Reading antibody mutations at the AF_1218 interface

The target is AF_1218, an uncharacterized protein from Archaeoglobus fulgidus: MNGEVESRLRKYLERDKNGLRRELLRVLLEGKKFTTSEIHDILSRRGYSISPRGVSAMVGLISARLGILKTELGEKNRYYLKSEYADLVRKIVEEFE

The starting binder is an antibody Fv: VH: QVQLQESGPGLVKPSETLSLTCTVSGFPVSFAHWHWVRQAPGKGLEWLGVIYHTGATTYNTPFTSRLTISVDTSKNQFSLKLSSVTAADTAVYYCARDRISYFAHWGQGTLVTVSS VL: EIVLTQSPDFQSVTPKEKVTITCRASQSVGKYLHWYQQKPDQSPKLLIKHVSESVSGIPSRFSGSGSGTDFTLTINSLEAEDAATYYCQQLSDGRSTFGQGTKLEIK

Predicted starting complex, target first:
């Protein structure tokens, strides 16, 4: 399980040419729950050119392909890292910085 | 290995602009987040701001009107300008590289004295 | 702003004793809490990253623990060279703050 997630996470970050994927994971590593609107605001303030729809697509891809996110349902869904993967994600993202 | 070195005038007159440069070796300045931190004599560490590799900046609130951080990728440097200085701005100034929220690499620090 | 409050401000310690320094955050900082040692006329030196992760080249007598808002740096058997000022630091939402510092001296 960890080996498969680790491999997918490395491939995901190897394709991160502009640092956007690393920055999104870095935001999620703060241990807070975020709506896609909140994530978009953060990334925009840090100078990333991405649309709100683009953020939603990235979050969905991370959830579906990496399986590292939980969703808290509500009027607006909130996303956060699964606790069992937080340490792995931090280690791998750190390797790409 | 990654190394950071601050440079700039050690003496600045009140009301003028403090200007410092951090020269980075061993790592491209365009691929990390870079911070300025200062320490007044006998006092604690004070974070001033960050420049993201995108060129965007975030400044500590008291400094928002006086602080500019910029990057020069051709020289592999980033810089600090602090305008309208007073004696309260006398400090050792450090540049630092951020890695997942911790400061892994620091410059040696440079003392800037604000005096007539 | 996330305020980090360290305790104690100052401690005089006998070699070989265990030393505990605490850092309390005004809001949760997750794992983004780190510890630095600073000796006179030197840059801060990273001791512990991400609450409890060891740093290459740092003696094993240094350890960190905690979660949420309450964090601790422990020196299990103090050595004379550990006389220094210690800082906790966080970075959240692009903004960093430091604790006010804890000065350790040797008795």
């Amino acid at each position: 399980m960890n080996g498969e997630v680790e491999s997918r996470l490395r491939k995901y970050l190897e394709r991160d040419k502009n640092g956007l994927r690393r920055e999104l994971l870095r935001v999620l590593l703060e241990g807070k729950k975020f709506t896609t609107s909140e994530i978009h605001d953060i990334l925009s303030r840090r100078g990333y050119s991405i649309s709100p729809r683009g953020v939603s697509a990235m979050v969905g891809l991370i959830s579906a392909r990496l399986g590292i996110l939980k969703t808290e349902l509500g009027e607006k869904n909130r996303y956060y890292l699964k606790s069992e993967y937080a340490d792995l994600v931090r280690k791998i993202v750190e390797e790409f910085e | 290995q990654v190394q950071l070195q601050e440079s700039g005038p050690g003496l600045v007159k009140p009301s003028e602009t403090l200007s410092l440069t951090c020269t980075v070796s061993g790592f491209p300045v365009s691929f990390a987040h870079w911070h300025w931190v200062r320490q007044a004599p006998g006092k604690g560490l004070e974070w001033l701001g960050v420049i993201y590799h995108t060129g965007a900046t975030t400044y500590n609130t008291p400094f928002t009107s006086r602080l500019t951080i910029s990057v020069d990728t051709s020289k592999n440097q980033f810089s600090l300008k602090l305008s309208s200085v007073t004696a309260a701005d006398t400090a050792v100034y450090y540049c630092a590289r951020d890695r997942i929220s911790y400061f892994a690499h620091w410059g040696q620090g440079t003392l800037v004295t604000v005096s007539s | 702003e996330i305020v980090l409050t360290q305790s104690p401000d100052f401690q005089s310690v006998t070699p070989k004793e265990k030393v505990t320094i605490t850092c309390r955050a005004s809001q949760s900082v997750g794992k983004y809490l780190h510890w630095y040692q600073q000796k006179p006329d030197q840059s801060p030196k990273l001791l512990i990253k991400h609450v409890s992760e060891s740093v290459s080249g740092i003696p094993s007598r240094f350890s960190g623990s905690g979660s949420g808002t309450d964090f601790t740096l422990t020196i299990n058997s103090l050595e004379a060279e550990d006389a220094a000022t210690y800082y906790c630091q966080q970075l959240s939402d692009g903004r960093s703050t430091f604790g006010q510092g804890t000065k350790l001296e040797i008795k």

The site spans helices and loops and is rich in charge. Arg26, Arg45, Arg46 and Arg90 lie among Glu23, Glu30, Glu94 and Glu97, while Leu29 and Tyr48 offer nonpolar surface. Antibody residues are marked VH or VL, and unmarked residues are the target's. Numbering is sequential along each chain. Every structure and outcome here is a computed prediction, and none is a laboratory measurement.

Step 1 applies VH His53Ile and VL Lys31Asp/His50Asp to the start, our initial running best. VH His53 hydrogen-bonds to Tyr48 and VL His50 to Arg90, which VL Lys31 only grazes. Predicted affinity following these mutations is maintained, so the start stays. Both aspartates form salt bridges to Arg90, but VL Glu53 loses its own, and the isoleucine can only pack against Tyr48. Gains and losses may cancel.

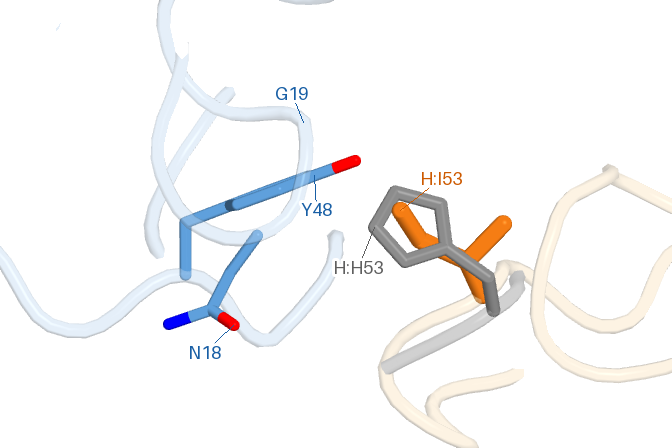
VH His53Ile near Asn18 and Tyr48, with the old side chain gray, the new one orange and target residues blue. In every panel, a dashed line is a polar contact in that particular model; the discussion ignores those that don't recur across predictions.

Step 2 is VL His50Glu/Asp93His. VL His50 meets Arg90, and VL Asp93, in CDR-L3, pairs with Arg45 and Arg46. Introduce these mutations and you get a decline in predicted binding. The glutamate takes over the Arg90 salt bridge from VL Glu53, while the new histidine turns to Lys32. Leaving two arginines without their acidic partner is a plausible cost.

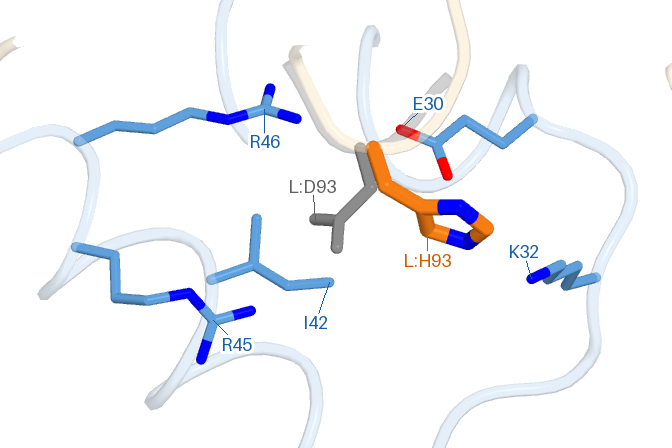
VL Asp93His with Glu30, Lys32, Arg45 and Arg46.

Step 3 combines VH Asp98Gln with VL Gly30Ser. The CDR-H3 aspartate forms a salt bridge with Arg26, and the glycine brushes Glu30. The pair is worth a look, because it improves modelled binding and becomes the running best. The glutamine has no stable partner, the serine still only brushes Glu30, and VH His33 now packs against Glu23. These contacts do not readily explain the gain.

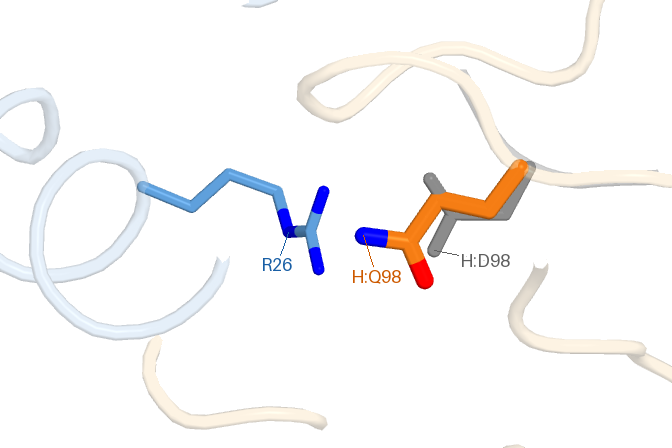
VH Asp98Gln beside Arg26.

Step 4 tries VH Arg99Lys/Ile100Val with VL Ser92Ile. VH Arg99 bonds to the Glu94 backbone, VH Ile100 lies against Arg90, Val93, Glu94 and Glu97, and VL Ser92 skims Glu30 and Lys32. Computed binding strength seems slightly lower than for the running best. The lysine rests on Glu97, the valine packs only against Glu94, and the new isoleucine meets Glu30. No single mutation can be blamed.

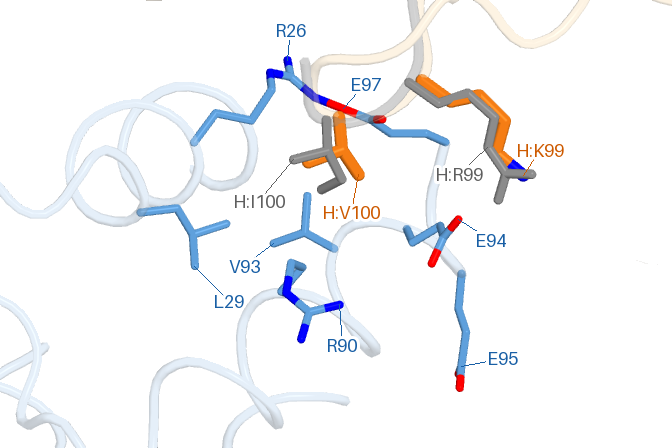
VH Arg99Lys/Ile100Val with Arg90, Val93, Glu94 and Glu97.

Step 5 pairs VH His33Tyr with VL Asp93Asn. The CDR-H1 histidine hydrogen-bonds to Glu23 and Arg26, and the aspartate pairs with Arg45. Per the model, this variant probably lowers affinity by a large margin. The tyrosine keeps the histidine's partners and adds Tyr48, while the asparagine bonds to Arg46 but loses the salt bridge. As in step 2, suspicion falls on the missing negative charge.

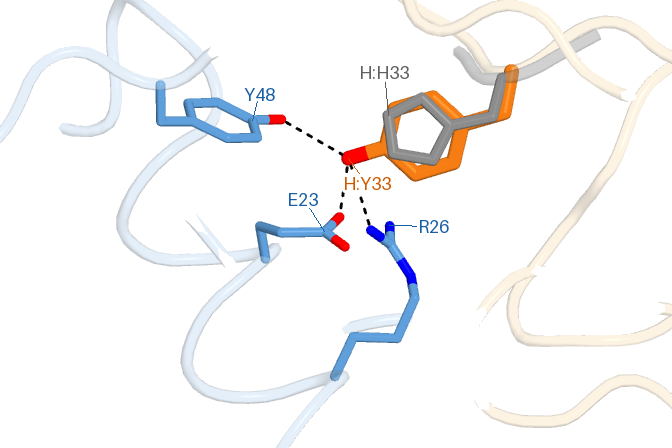
VH His33Tyr with Glu23, Arg26 and Tyr48.

Step 6 is VH Phe31Asn/Arg99Lys. The phenylalanine has no lasting contact, and the arginine bonds to the Glu94 backbone. Predicted affinity, with the running best as reference, is maintained. The asparagine also finds no partner, and the lysine trades the hydrogen bond for packing against Glu97, apparently an even exchange.

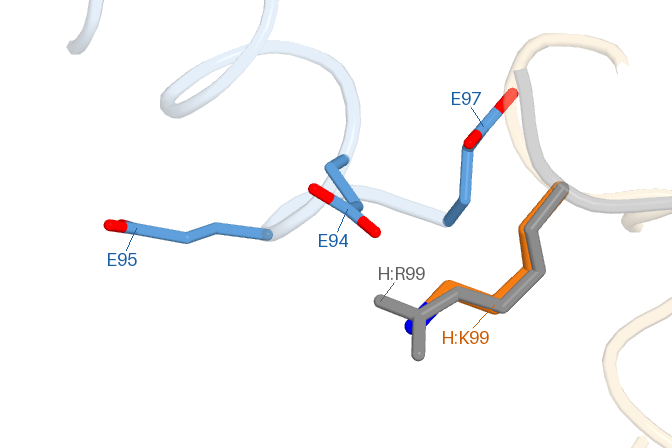
VH Arg99Lys near Glu94, Glu95 and Glu97.

Step 7 joins VH Phe31Asn/His33Gln to VL Ser54Leu. Of the old residues, only the histidine engages the target steadily, at Glu23 and Arg26. Make these mutations and you get no real shift in computed binding. The glutamine holds Glu23 alone, but VH Tyr52 gains packing with Glu23 and a bond to Arg46, which may compensate.

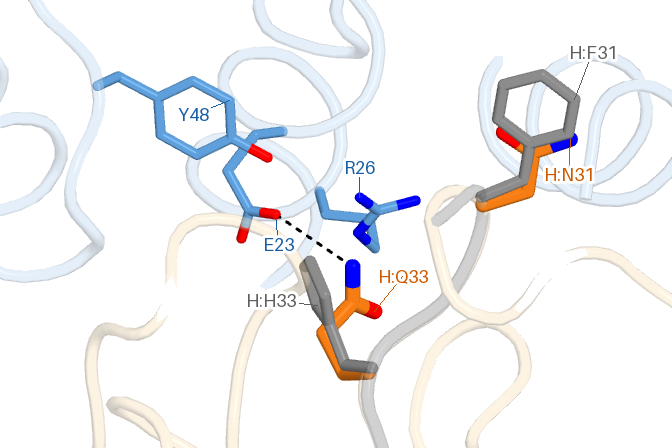
VH Phe31Asn/His33Gln with Glu23, Arg26 and Tyr48.

Step 8 makes VH His33Tyr/Tyr52Phe and VL Val51Thr. The histidine bonds to Glu23 and Arg26, VH Tyr52 leans on Arg46, and the valine has no regular partner. This set merits a look, because it doesn't move predicted binding. Both new rings keep their predecessors' partners, and the threonine stays unengaged. Tyrosine at VH 33 is tolerable here, which strengthens the case against VL Asp93Asn in step 5.

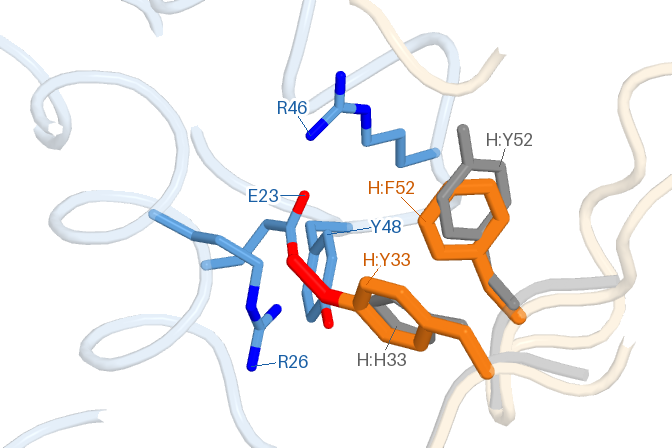
VH His33Tyr/Tyr52Phe with Glu23, Arg26 and Arg46.

Step 9, VH His33Gln/Arg99Lys, replaces the histidine bonded to Glu23 and Arg26 and the arginine bonded to Glu94. Modelled binding strength seems level with the running best. Again the glutamine keeps Glu23, the lysine lies on Glu97, and VH Tyr52 adds contacts that may offset the loss of Arg26.

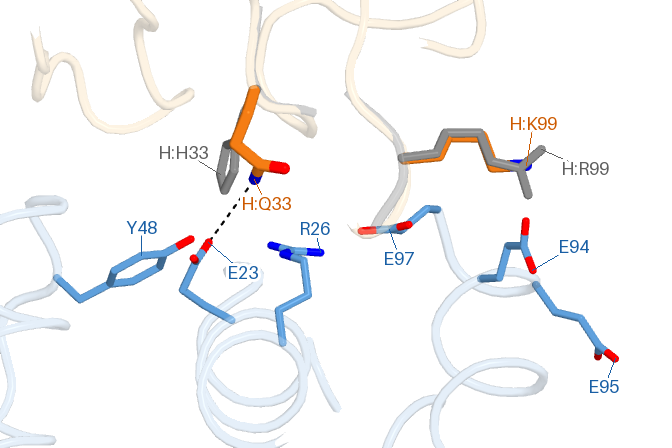
VH His33Gln/Arg99Lys with Glu23, Arg26, Glu94 and Glu97.

Step 10 is VL Tyr32Phe/His50Glu. The CDR-L1 tyrosine bonds to the Leu29 backbone and touches Leu29, Glu30 and Arg90, and the histidine bonds to Arg90. Per the model, the pair probably does not alter affinity. The phenylalanine keeps only the Leu29 and Glu30 packing. The glutamate again replaces VL Glu53 as the partner of Arg90, so extra acid here seems merely to relocate a salt bridge.

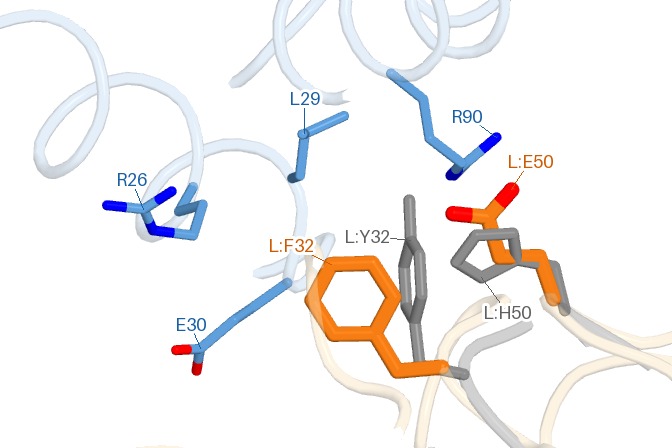
VL Tyr32Phe/His50Glu with Leu29, Glu30 and Arg90.

Step 11 is VL Tyr32Trp/Glu53Asp. The tyrosine covers Leu29, Glu30 and Arg90, and the glutamate pairs with Arg90 close to the like-charged Glu94. Expected affinity after these mutations is maintained. Tryptophan reproduces the tyrosine's contacts, and aspartate keeps the salt bridge while clearing Glu94. A lost bond from VH Arg97 to Glu97 may offset any relief.

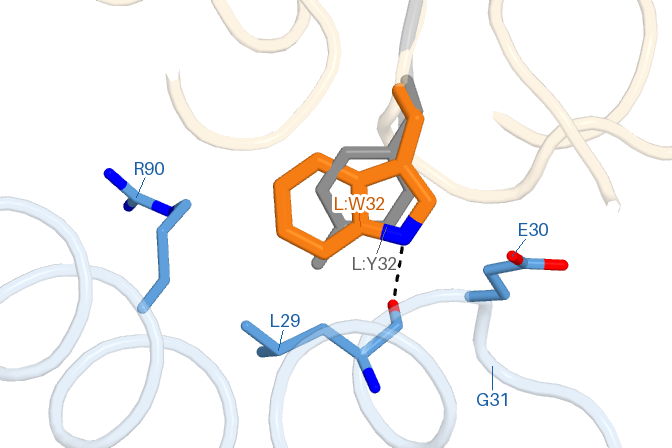
VL Tyr32Trp with Leu29, Glu30, Gly31 and Arg90.

Step 12 combines VH His33Arg and VL Tyr32Phe. The histidine links Glu23 and Arg26, and the tyrosine meets Leu29, Glu30 and Arg90. Introduce both and predicted binding stays about where it was. The arginine forms salt bridges with Glu23 and Glu97 but sits near Arg26, and the phenylalanine gives up the Leu29 hydrogen bond. Those costs plausibly balance the added attraction.

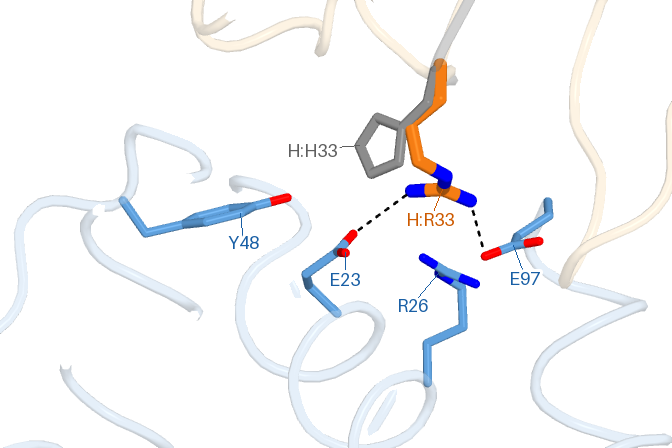
VH His33Arg with Glu23, Arg26 and Glu97.

Step 13 is VH His53Ser/Ile100Val. The CDR-H2 histidine bonds to Tyr48, and the isoleucine spans Arg90, Val93, Glu94 and Glu97. The pair deserves a look, because it improves computed binding, and it is carried forward. The serine hardly reaches Tyr48, and the valine keeps its Glu94 packing and backbone bond to Glu97. VH Arg99 gains a bond to the Glu97 backbone. Smaller side chains may let the loops settle better, though the contacts leave this uncertain.

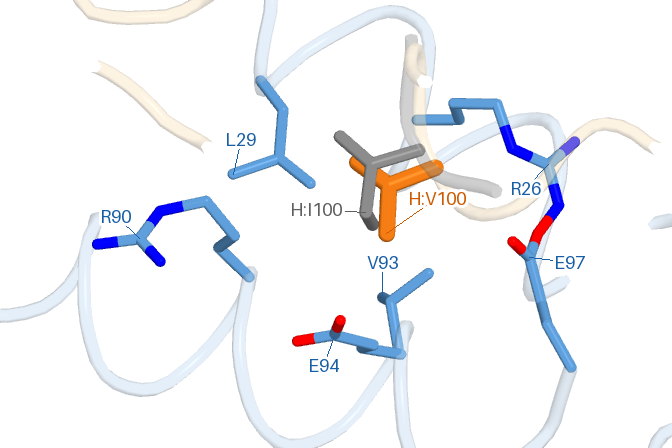
VH Ile100Val with Arg90, Val93, Glu94 and Glu97.

Step 14 is VH His33Asn/Tyr52Trp. The histidine holds Glu23 and Arg26, and the tyrosine rests against Arg46. Predicted binding strength seems lower than for the running best. The asparagine bonds only to Glu23, the tryptophan spreads over Glu23 and Arg46, and VH Arg99 loses its bond to Glu97. The larger ring may shift the fit, but its effect is not isolated.

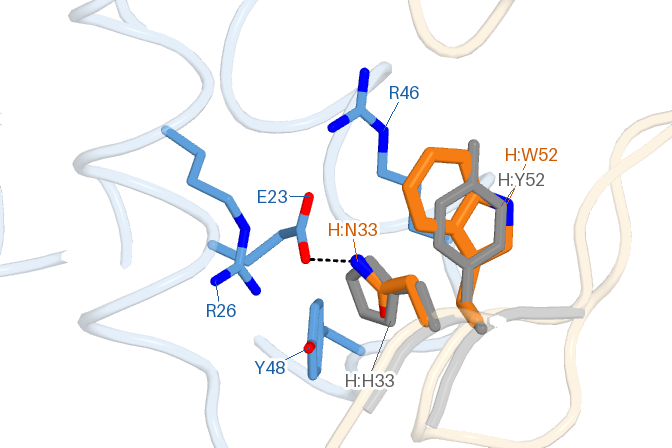
VH His33Asn/Tyr52Trp with Glu23, Arg26 and Arg46.

Step 15 brings together VH Ser53Leu/Arg99Lys and VL Tyr32Asn. The serine grazes Tyr48, the arginine bonds to the backbones of Glu94 and Glu97, and the tyrosine now lies against Leu29 and Arg90. Per the model, the set probably boosts affinity slightly, and it becomes the running best. The leucine packs against Tyr48, the lysine against Glu97, and the asparagine bonds to the Leu29 backbone. The regained Tyr48 packing and Leu29 bond may both contribute.

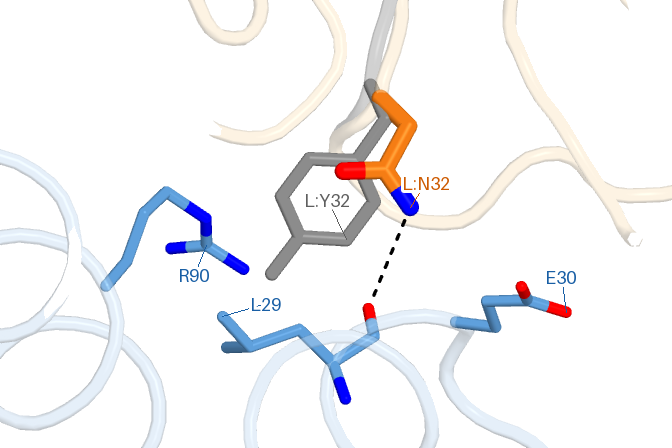
VL Tyr32Asn with Leu29, Glu30 and Arg90.

Step 16 is VH Phe31Asn/His33Asn/Leu53Gln. The phenylalanine skims Arg22, the histidine bonds to Glu23 and Arg26, and the leucine sits on Tyr48. Predicted affinity relative to the running best is maintained, so nothing is adopted. VH Asn31 stays peripheral, VH Asn33 keeps Glu23, and the glutamine exchanges Tyr48 for a possibly compensating bond to the Asn18 backbone. Tolerance of VH Asn33 here points toward the tryptophan as the problem in step 14.

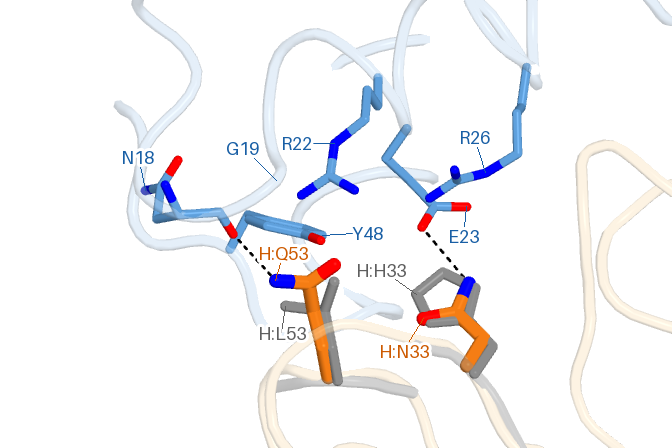
VH His33Asn/Leu53Gln with Asn18, Glu23, Arg26 and Tyr48.

The overall best is the step 15 design, which carries VH His53Leu/Asp98Gln/Arg99Lys/Ile100Val and VL Gly30Ser/Tyr32Asn. It has a confidently modelled interface and is predicted to bind far better than the start: VH: QVQLQESGPGLVKPSETLSLTCTVSGFPVSFAHWHWVRQAPGKGLEWLGVIYLTGATTYNTPFTSRLTISVDTSKNQFSLKLSSVTAADTAVYYCARQKVSYFAHWGQGTLVTVSS VL: EIVLTQSPDFQSVTPKEKVTITCRASQSVSKNLHWYQQKPDQSPKLLIKHVSESVSGIPSRFSGSGSGTDFTLTINSLEAEDAATYYCQQLSDGRSTFGQGTKLEIK

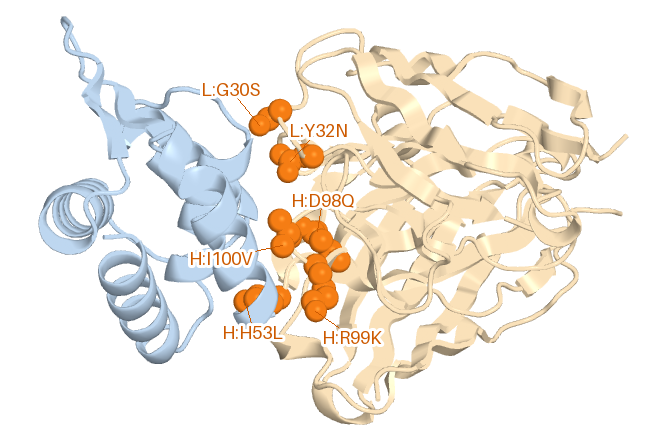
The final complex, with the target pale blue, the binder pale orange and side chains that differ from the start as orange spheres.

The predictions favor an acid at VL 93 facing Arg45, and a tyrosine or phenylalanine at VH 52 against Arg46, whose backbone VH Thr54 holds. VH 33 should hydrogen-bond to Glu23, as several polar side chains can. VH Tyr102 and VL Lys49 engage Glu94, while CDR-H3 also holds Glu97. In the combinations tried, the predictions prefer neutral glutamine at VH 98, valine at VH 100, leucine at VH 53 against Tyr48, and asparagine at VL 32 bonded to the Leu29 backbone. They give no reward for extra acids around Arg90, and they suggest avoiding tryptophan at VH 52, possibly isoleucine at VL 92, and above all the loss of negative charge at VL 93.